The target was an HTH hxlR-type domain-containing protein: MAQDDADSHGSGKKPGTPVPVERHCPVEATVDIIGGKYKSLILYKLITGTLRFSQLRRAIPCATPKMLTQQLRELERDGLVRREVFPVVPPKVEYSLTDFGRSMEPVLKAMSAWGKGYLLKQEAEGKSPQEKSV

The starting minibinder was: PSPELEERIIKRLYSTLWDAMLEYNETGNEKYLELYYRAYRELEKRSPKKELEAFVKYIDEIVEEDKKASQ

In silico complex, binder last:
């Protein structure tokens, strides 16, 4: 059983070690940027336009405010989203895609299309969760 | 400073206020609370009181919602 050794070493990639681009699959580069728990979903929601923080919270209710702010900050750091703060009454905090973030739109739409097909396949096959108690 | 530059400074201070309190709420690291109060004191000098108070209240509401989600 070799899988336990891989899992035992599960510290994963060291992000502080620079590696030449040609040693990485380009898909890996994409996943490193949008592979956070809610990052691709946030980007997908922003395709239609600017959203307030409160609107993103309602659109992604499974994310806690802490998780949502952390993911948004990382996306902003990586240049994919822009935050704009309006100190009006009541306050507005808005997020939108940068030009770089907008360039991900074809990728995000492809993910959605594939995911739709996958979900339809699961439903048609009547997939059940694995029972462990039996 | 030009009015455009002053507006950008104010917006950046509000962004700092937001980030600092939310980082403090996440980590408990006092450096973020210090950064929060530094930004707050600068905003007192530059921003209308009602706008600053409303923004602080908004941050507080998010932090309270976080605490509720954590039970």
């Amino acid at each position: 059983m070799a899988q336990d050794d891989a899992d035992s070493h599960g510290s994963g990639k060291k992000p502080g070690t620079p590696v030449p681009v040609e040693r990485h699959c380009p898909v890996e580069a994409t996943v490193d940027i949008i592979g956070g728990k809610y990052k691709s979903l946030i980007l997908y929601k922003l395709i239609t336009g600017t959203l307030r923080f409160s609107q993103l919270r309602r659109a992604i209710p499974c994310a806690t405010p802490k998780m949502l702010t952390q993911q948004l900050r990382e996306l902003e750091r990586d240049g994919l989203v822009r935050r704009e703060v309006f100190p009006v009454v009541p306050p507005k905090v808005e997020y939108s895609l940068t030009d770089f973030g907008r360039s991900m739109e074809p990728v995000l739409k492809a993910m959605s299309a594939w995911g739709k097909g996958y979900l339809l396949k699961q439903e048609a096959e009547g997939k059940s969760p694995q029972e462990k108690s039996v | 400073p030009s009015p455009e530059l002053e507006e950008r400074i104010i917006k950046r201070l509000y962004s700092t206020l937001w980030d600092a309190m939310l980082e403090y709420n996440e980590t408990g690291n006092e450096k973020y609370l210090e950064l929060y109060y530094r930004a707050y004191r600068e905003l007192e000098k530059r921003s209308p009181k009602k706008e600053l108070e409303a923004f602080v209240k908004y941050i507080d509401e998010i932090v309270e919602e976080d605490k509720k989600a954590s039970q």

All structures and binding effects described here, however plausible, were computed rather than measured.

## Variant 1: E26P

Binder E26, in helix 1, rested against target K66. In a word, the predicted binding of E26P was better, and it became the parent sequence. Proline kept the K66 contact, while binder D19 exchanged packing on target R73 for a salt bridge and binder L22 eased away from target T69. These shifts did not clearly explain the gain.

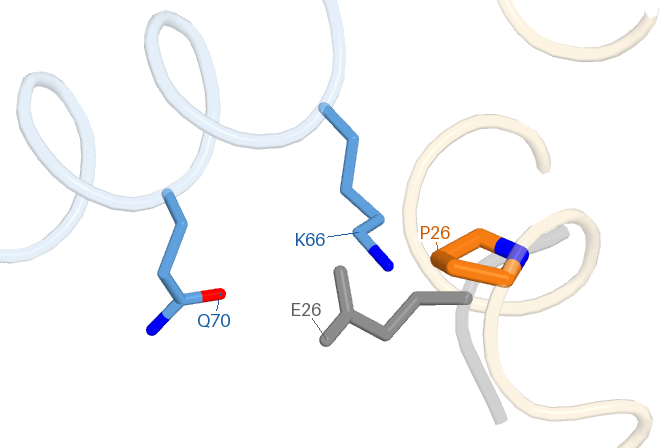
E26P beside target K66 and Q70, with the old side chain gray, the new one orange and target residues blue. Only one of the repeated predictions is pictured each time, with dashes for its possible hydrogen bonds; the text follows the consensus of the predictions, so the two can differ.

## Variant 2: L5E

Binder L5, in helix 1, had no steady contact with the target. Applied to the parent sequence, L5E was predicted to be binding-neutral and was not kept. Glutamate found no partner either, probably because the position lay outside the interface.

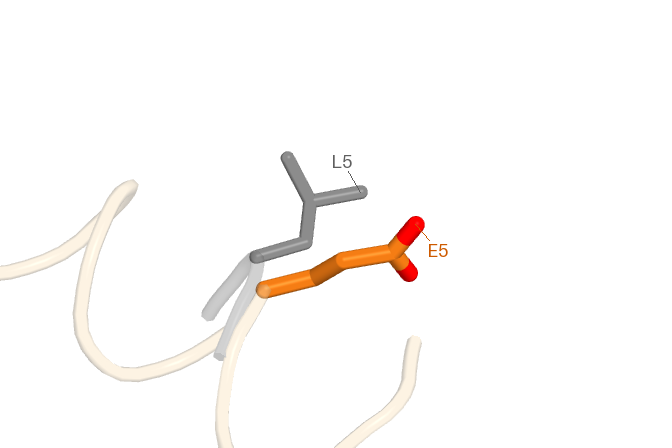
L5E, with no target residue near enough to draw.

## Variant 3: K11E/E51D

Binder K11, in helix 1, formed a salt bridge with target E84, and binder E51, in helix 3, lay against target P87. Predicted affinity declined steeply, and the pair was discarded. E11 hydrogen-bonded to the backbone of target V85 but brought a negative charge close to E84. D51 still touched P87, while binder A54 lost target V89. Charge repulsion was a likely cause, though neither mutation was tested alone.

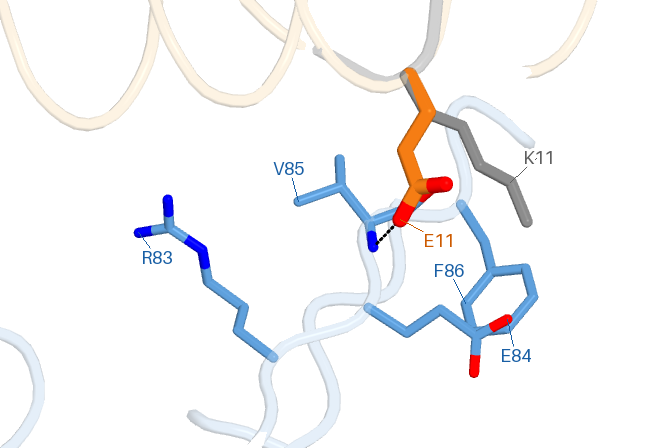
K11E near target R83, E84, V85 and F86.

## Variant 4: E51L

This mutation replaced the binder glutamate beside target P87 with leucine. The prediction, in short, was far worse binding, so E51 stayed. Leucine touched target P87 and V88, but binder A54 again lost target V89. Glutamate may have seated helix 3 against this loop in a way that neither aspartate nor leucine reproduced.

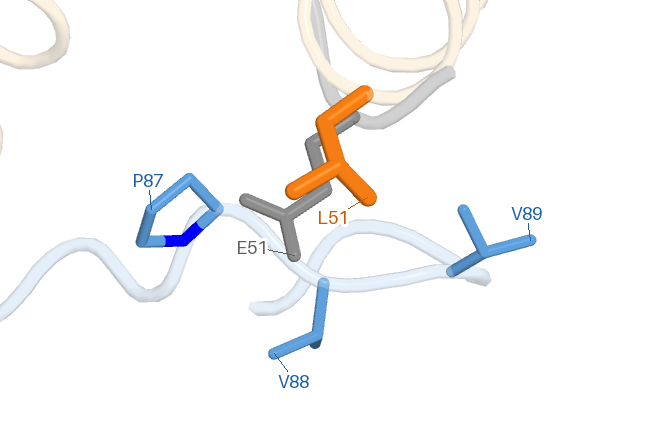
E51L beside target P87, V88 and V89.

## Variant 5: L22F/Y24F

In binder helix 1, L22 only grazed target T69 and R73, and Y24 had no stable target contact. Together, the mutations favored binding in the model and were carried forward. F22 lay against target P65, K66 and T69, while F24 remained off the interface. Binder W18 also gained contact with target R83, and binder A69 with target T64. The larger ring at position 22 plausibly filled space that leucine had left open, although a contribution from Y24F could not be excluded.

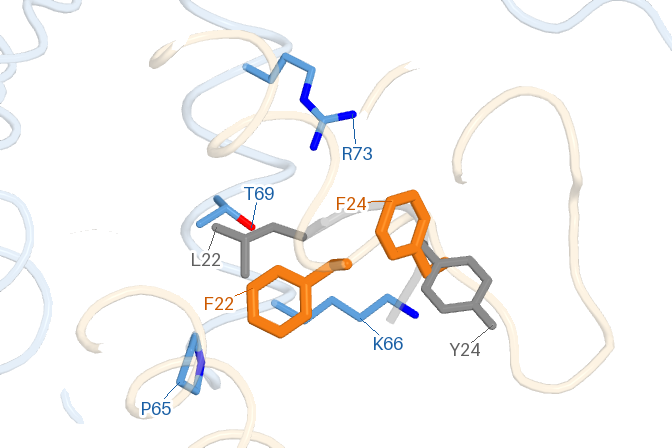
L22F/Y24F with target P65, K66, T69 and R73.

## Variant 6: F22Q

Glutamine replaced the binder ring that covered target P65, K66 and T69. Computed affinity fell far below that of the parent sequence, which kept F22. Q22 reached only T69, suggesting that a flexible, polar side chain was a poor substitute for a broad nonpolar face.

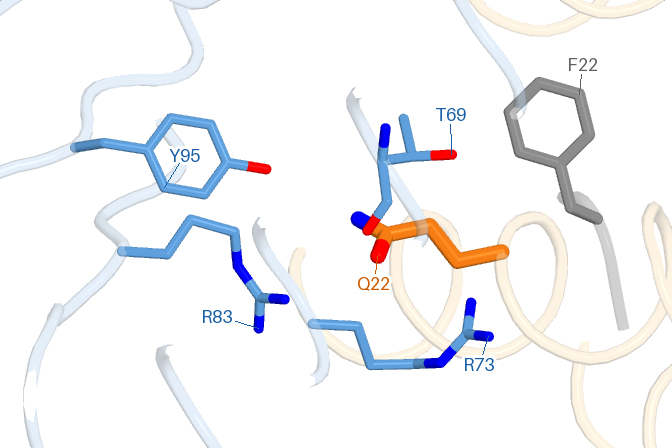
F22Q near target T69, R73, R83 and Y95, with the old binder superimposed on the new pose.

## Variant 7: F22Y/F55W

Binder F22 contacted target P65, K66 and T69, while binder F55, in helix 3, sat on target V85, P91 and V93. Put briefly, predicted binding was much worse, and neither mutation was retained. Y22 held only T69. W55 kept the old contacts, added target F86, P87 and K92, and hydrogen-bonded to the F86 backbone. The added contacts thus brought no net benefit, perhaps because the hydroxyl at position 22 cost more than they returned.

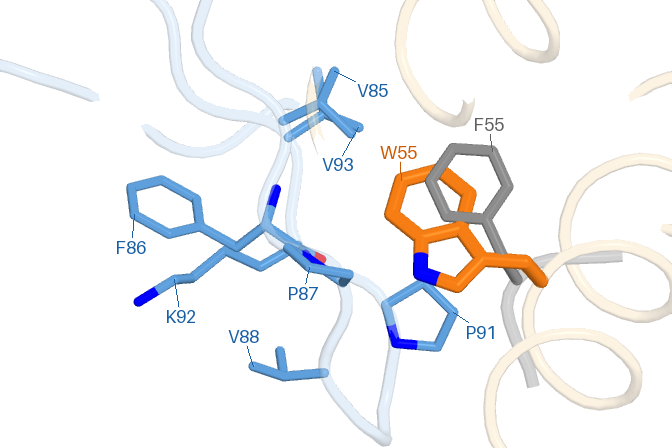
F55W among target V85, F86, P87, P91, K92 and V93.

## Variant 8: P26E/L43A

By this stage binder P26 had no persistent target contact, nor did L43 in binder helix 2. Introduced together, the mutations were predicted to favor binding, giving a new parent sequence. The restored E26 packed against and hydrogen-bonded to target Q70 and formed a salt bridge with target R73, while A43 had no steady partner. Binder I10 and K11 gained target P87, and binder Y14 gained target V85, though binder F55 lost target P91.

Glutamate had different partners here than in the starting design, so its value may have depended on its surroundings, which now included F22. An indirect effect of L43A was also possible.

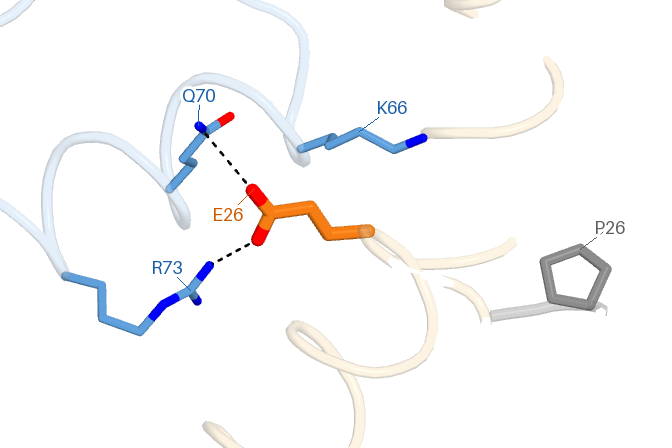
P26E near target K66, Q70 and R73, with the old binder superimposed on the new pose.

## Variant 9: E26Y

Tyrosine replaced the binder glutamate that engaged target Q70 and R73. Expected affinity showed no real departure from the parent sequence, so E26 remained. Y26 gave up the salt bridge but leaned on target K66 and Q70 and hydrogen-bonded to target T69. One set of interactions apparently compensated for the other.

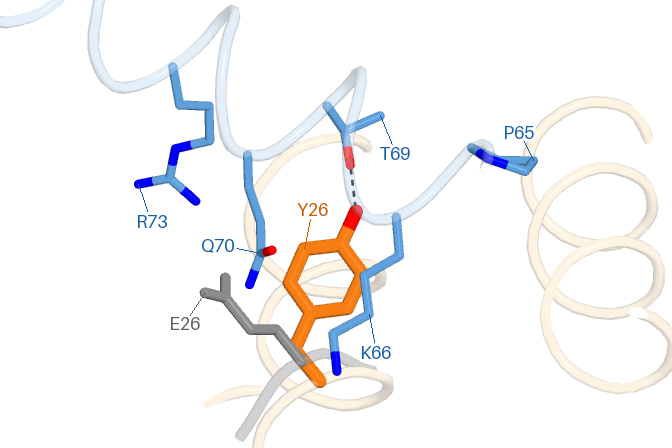
E26Y with target K66, T69, Q70 and R73.

## Variant 10: F22H/I62Q

Binder F22 now rested on target T69 alone, and binder I62, in helix 3, on target F53. The computed verdict was far worse binding, and the pair was dropped. The binder could not be placed reliably, so no new contacts could be assigned. Making two nonpolar contact residues more polar probably weakened packing, but their effects could not be separated.

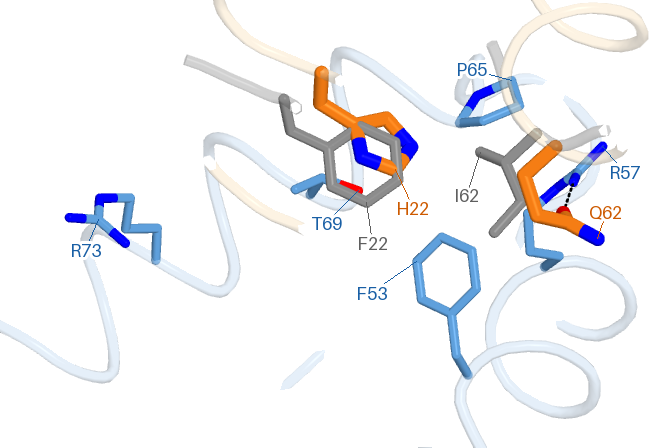
F22H/I62Q with target F53, R57, P65, T69 and R73.

## Variant 11: F22Y

This mutation added only a hydroxyl to the binder ring lying on target T69. On its own, F22Y strongly disfavored binding in the model and was not kept. Y22 touched target T69, Q70 and R73, but binder E23 lost its packing on R73. Binder E26 lost its Q70 packing and R73 salt bridge, pairing instead with target K66, while binder D19 paired with R73. The hydroxyl may have been costly to bury or may have unsettled this polar network.

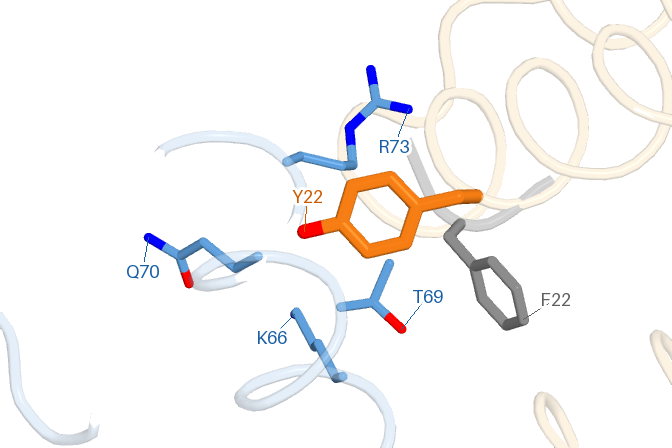
F22Y beside target K66, T69, Q70 and R73.

## Variant 12: E23R/Y58E

Binder E23, in helix 1, packed and formed a salt bridge with target R73, and binder Y58, in helix 3, covered target P91. Predicted affinity declined, leaving the parent sequence in place. R23 still touched R73, now like charge against like, and E58 still met P91. Hydrogen bonds appeared from binder S15 to target R83 and from binder W18 to target Y95. They seemingly failed to offset the repulsion, the loss of an aromatic ring against proline, or both.

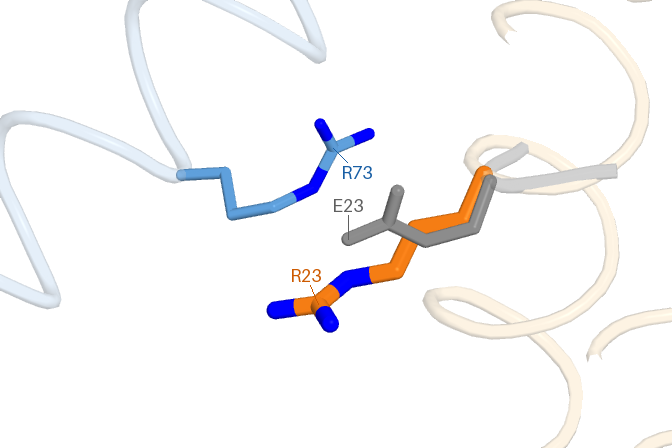
E23R beside target R73.

## Variant 13: I10L

Binder I10, in helix 1, touched target P87. The predicted effect of I10L was, in a word, neutral, and isoleucine stayed. Leucine made the same contact, suggesting that the site was indifferent to the branching of these two nonpolar side chains.

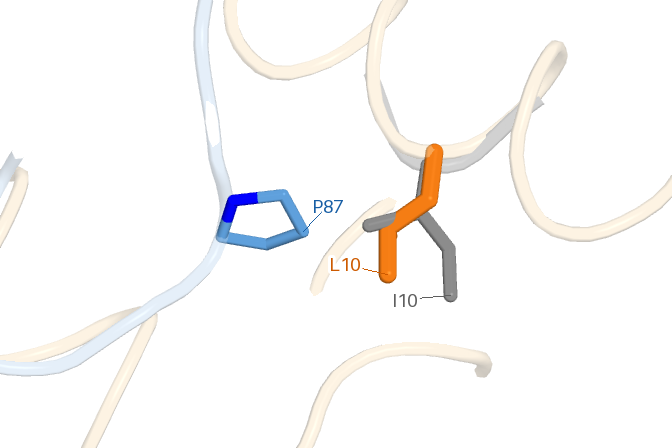
I10L beside target P87.

## Variant 14: K11N/F55I

Binder K11 paired with target E84 and touched P87, while binder F55 lay on target V85 and V93. Applied to the parent sequence, the pair was predicted to disfavor binding heavily and was set aside. The modelled complex was too uncertain for contacts to be read. Loss of the charge, of the aromatic surface, or of both could have been responsible.

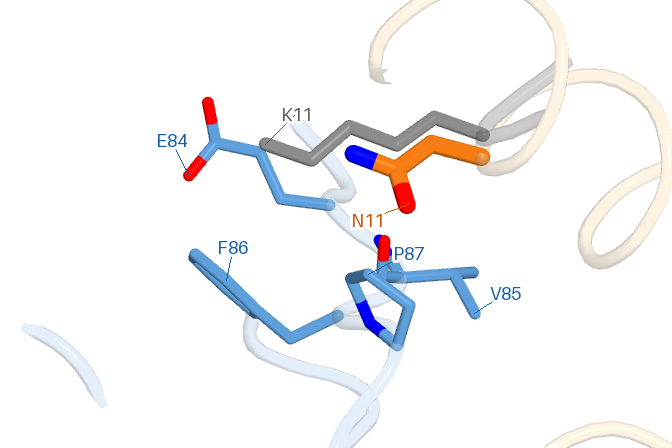
K11N near target E84, V85, F86 and P87.

## Variant 15: E65D/D66A

In binder helix 3, E65 formed a salt bridge with target R57, and D66 nestled against target P65 and K66, hydrogen-bonding to the K66 backbone. Modelled affinity dropped sharply, and neither mutation was adopted. D65 preserved the salt bridge, but A66 kept only the packing on K66. Binder E23 and E26 also lost packing on target R73 and Q70, respectively. The missing backbone hydrogen bond was a plausible cause, though D66A was not tested alone.

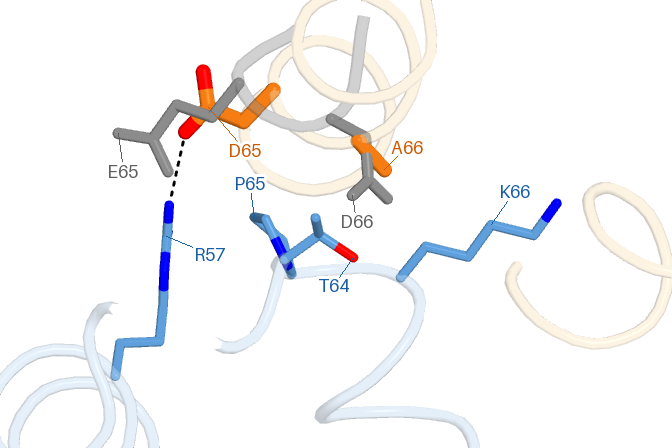
E65D/D66A with target R57, T64, P65 and K66.

## Variant 16: K11N/Y58W

Binder K11 engaged target E84 and P87, and binder Y58 met target P91. In sum, predicted binding was far worse, and the parent sequence stood. N11 lost the salt bridge and merely brushed target V85 and P87, whereas W58 spread over target F53, P91 and V93. The result fitted a need for positive charge at position 11, although K11 was only ever changed alongside another residue.

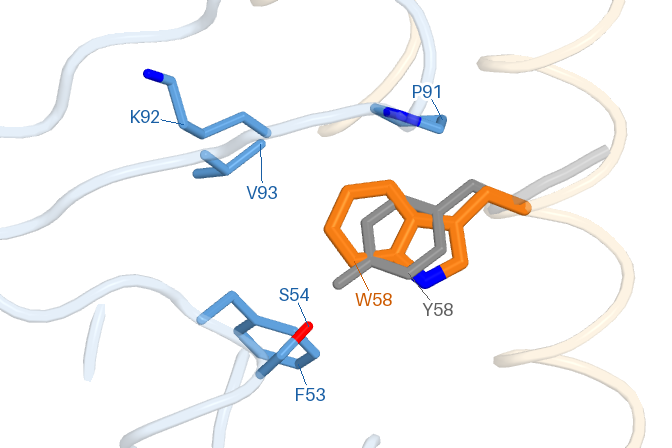
Y58W among target F53, S54, P91, K92 and V93.

## What the predictions favored

The best design was variant 8: PSPELEERIIKRLYSTLWDAMFEFNETGNEKYLELYYRAYREAEKRSPKKELEAFVKYIDEIVEEDKKASQ

It carried L22F/Y24F/L43A, position 26 having returned to glutamate, and was predicted to bind far better than the starting design.

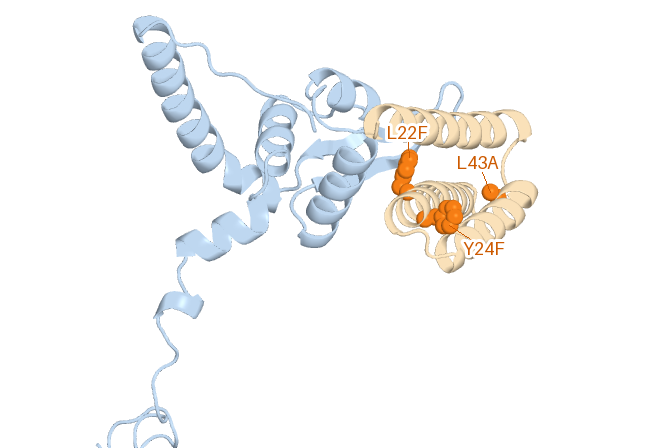
The final complex, with the target pale blue, the binder pale orange and side chains that differ from the start as orange spheres.

The predictions favored nonpolar packing supported by complementary charges. The clearest preference was for phenylalanine at binder position 22, against target T69. Binder Y14, W18, F55, Y58 and I62 covered the nonpolar surface formed by target F53, V85, P87, P91 and V93, though none was varied alone. Glutamate was preferred at binder position 51, beside the target loop from P87 to V89.

The favored polar arrangement set binder K11 against target E84, and binder D19, E23 and E65 against target R83, R73 and R57, respectively, with binder D66 at the backbone of target K66. Binder positions 5, 10 and 26 tolerated the alternatives tried.

The predictions argued against polar groups at position 22, leucine at position 51, and variants that put like charges beside target E84 or R73 or removed the D66 hydrogen bond. Tryptophan at position 55 or 58 added contacts but did not rescue variants that also altered F22 or K11.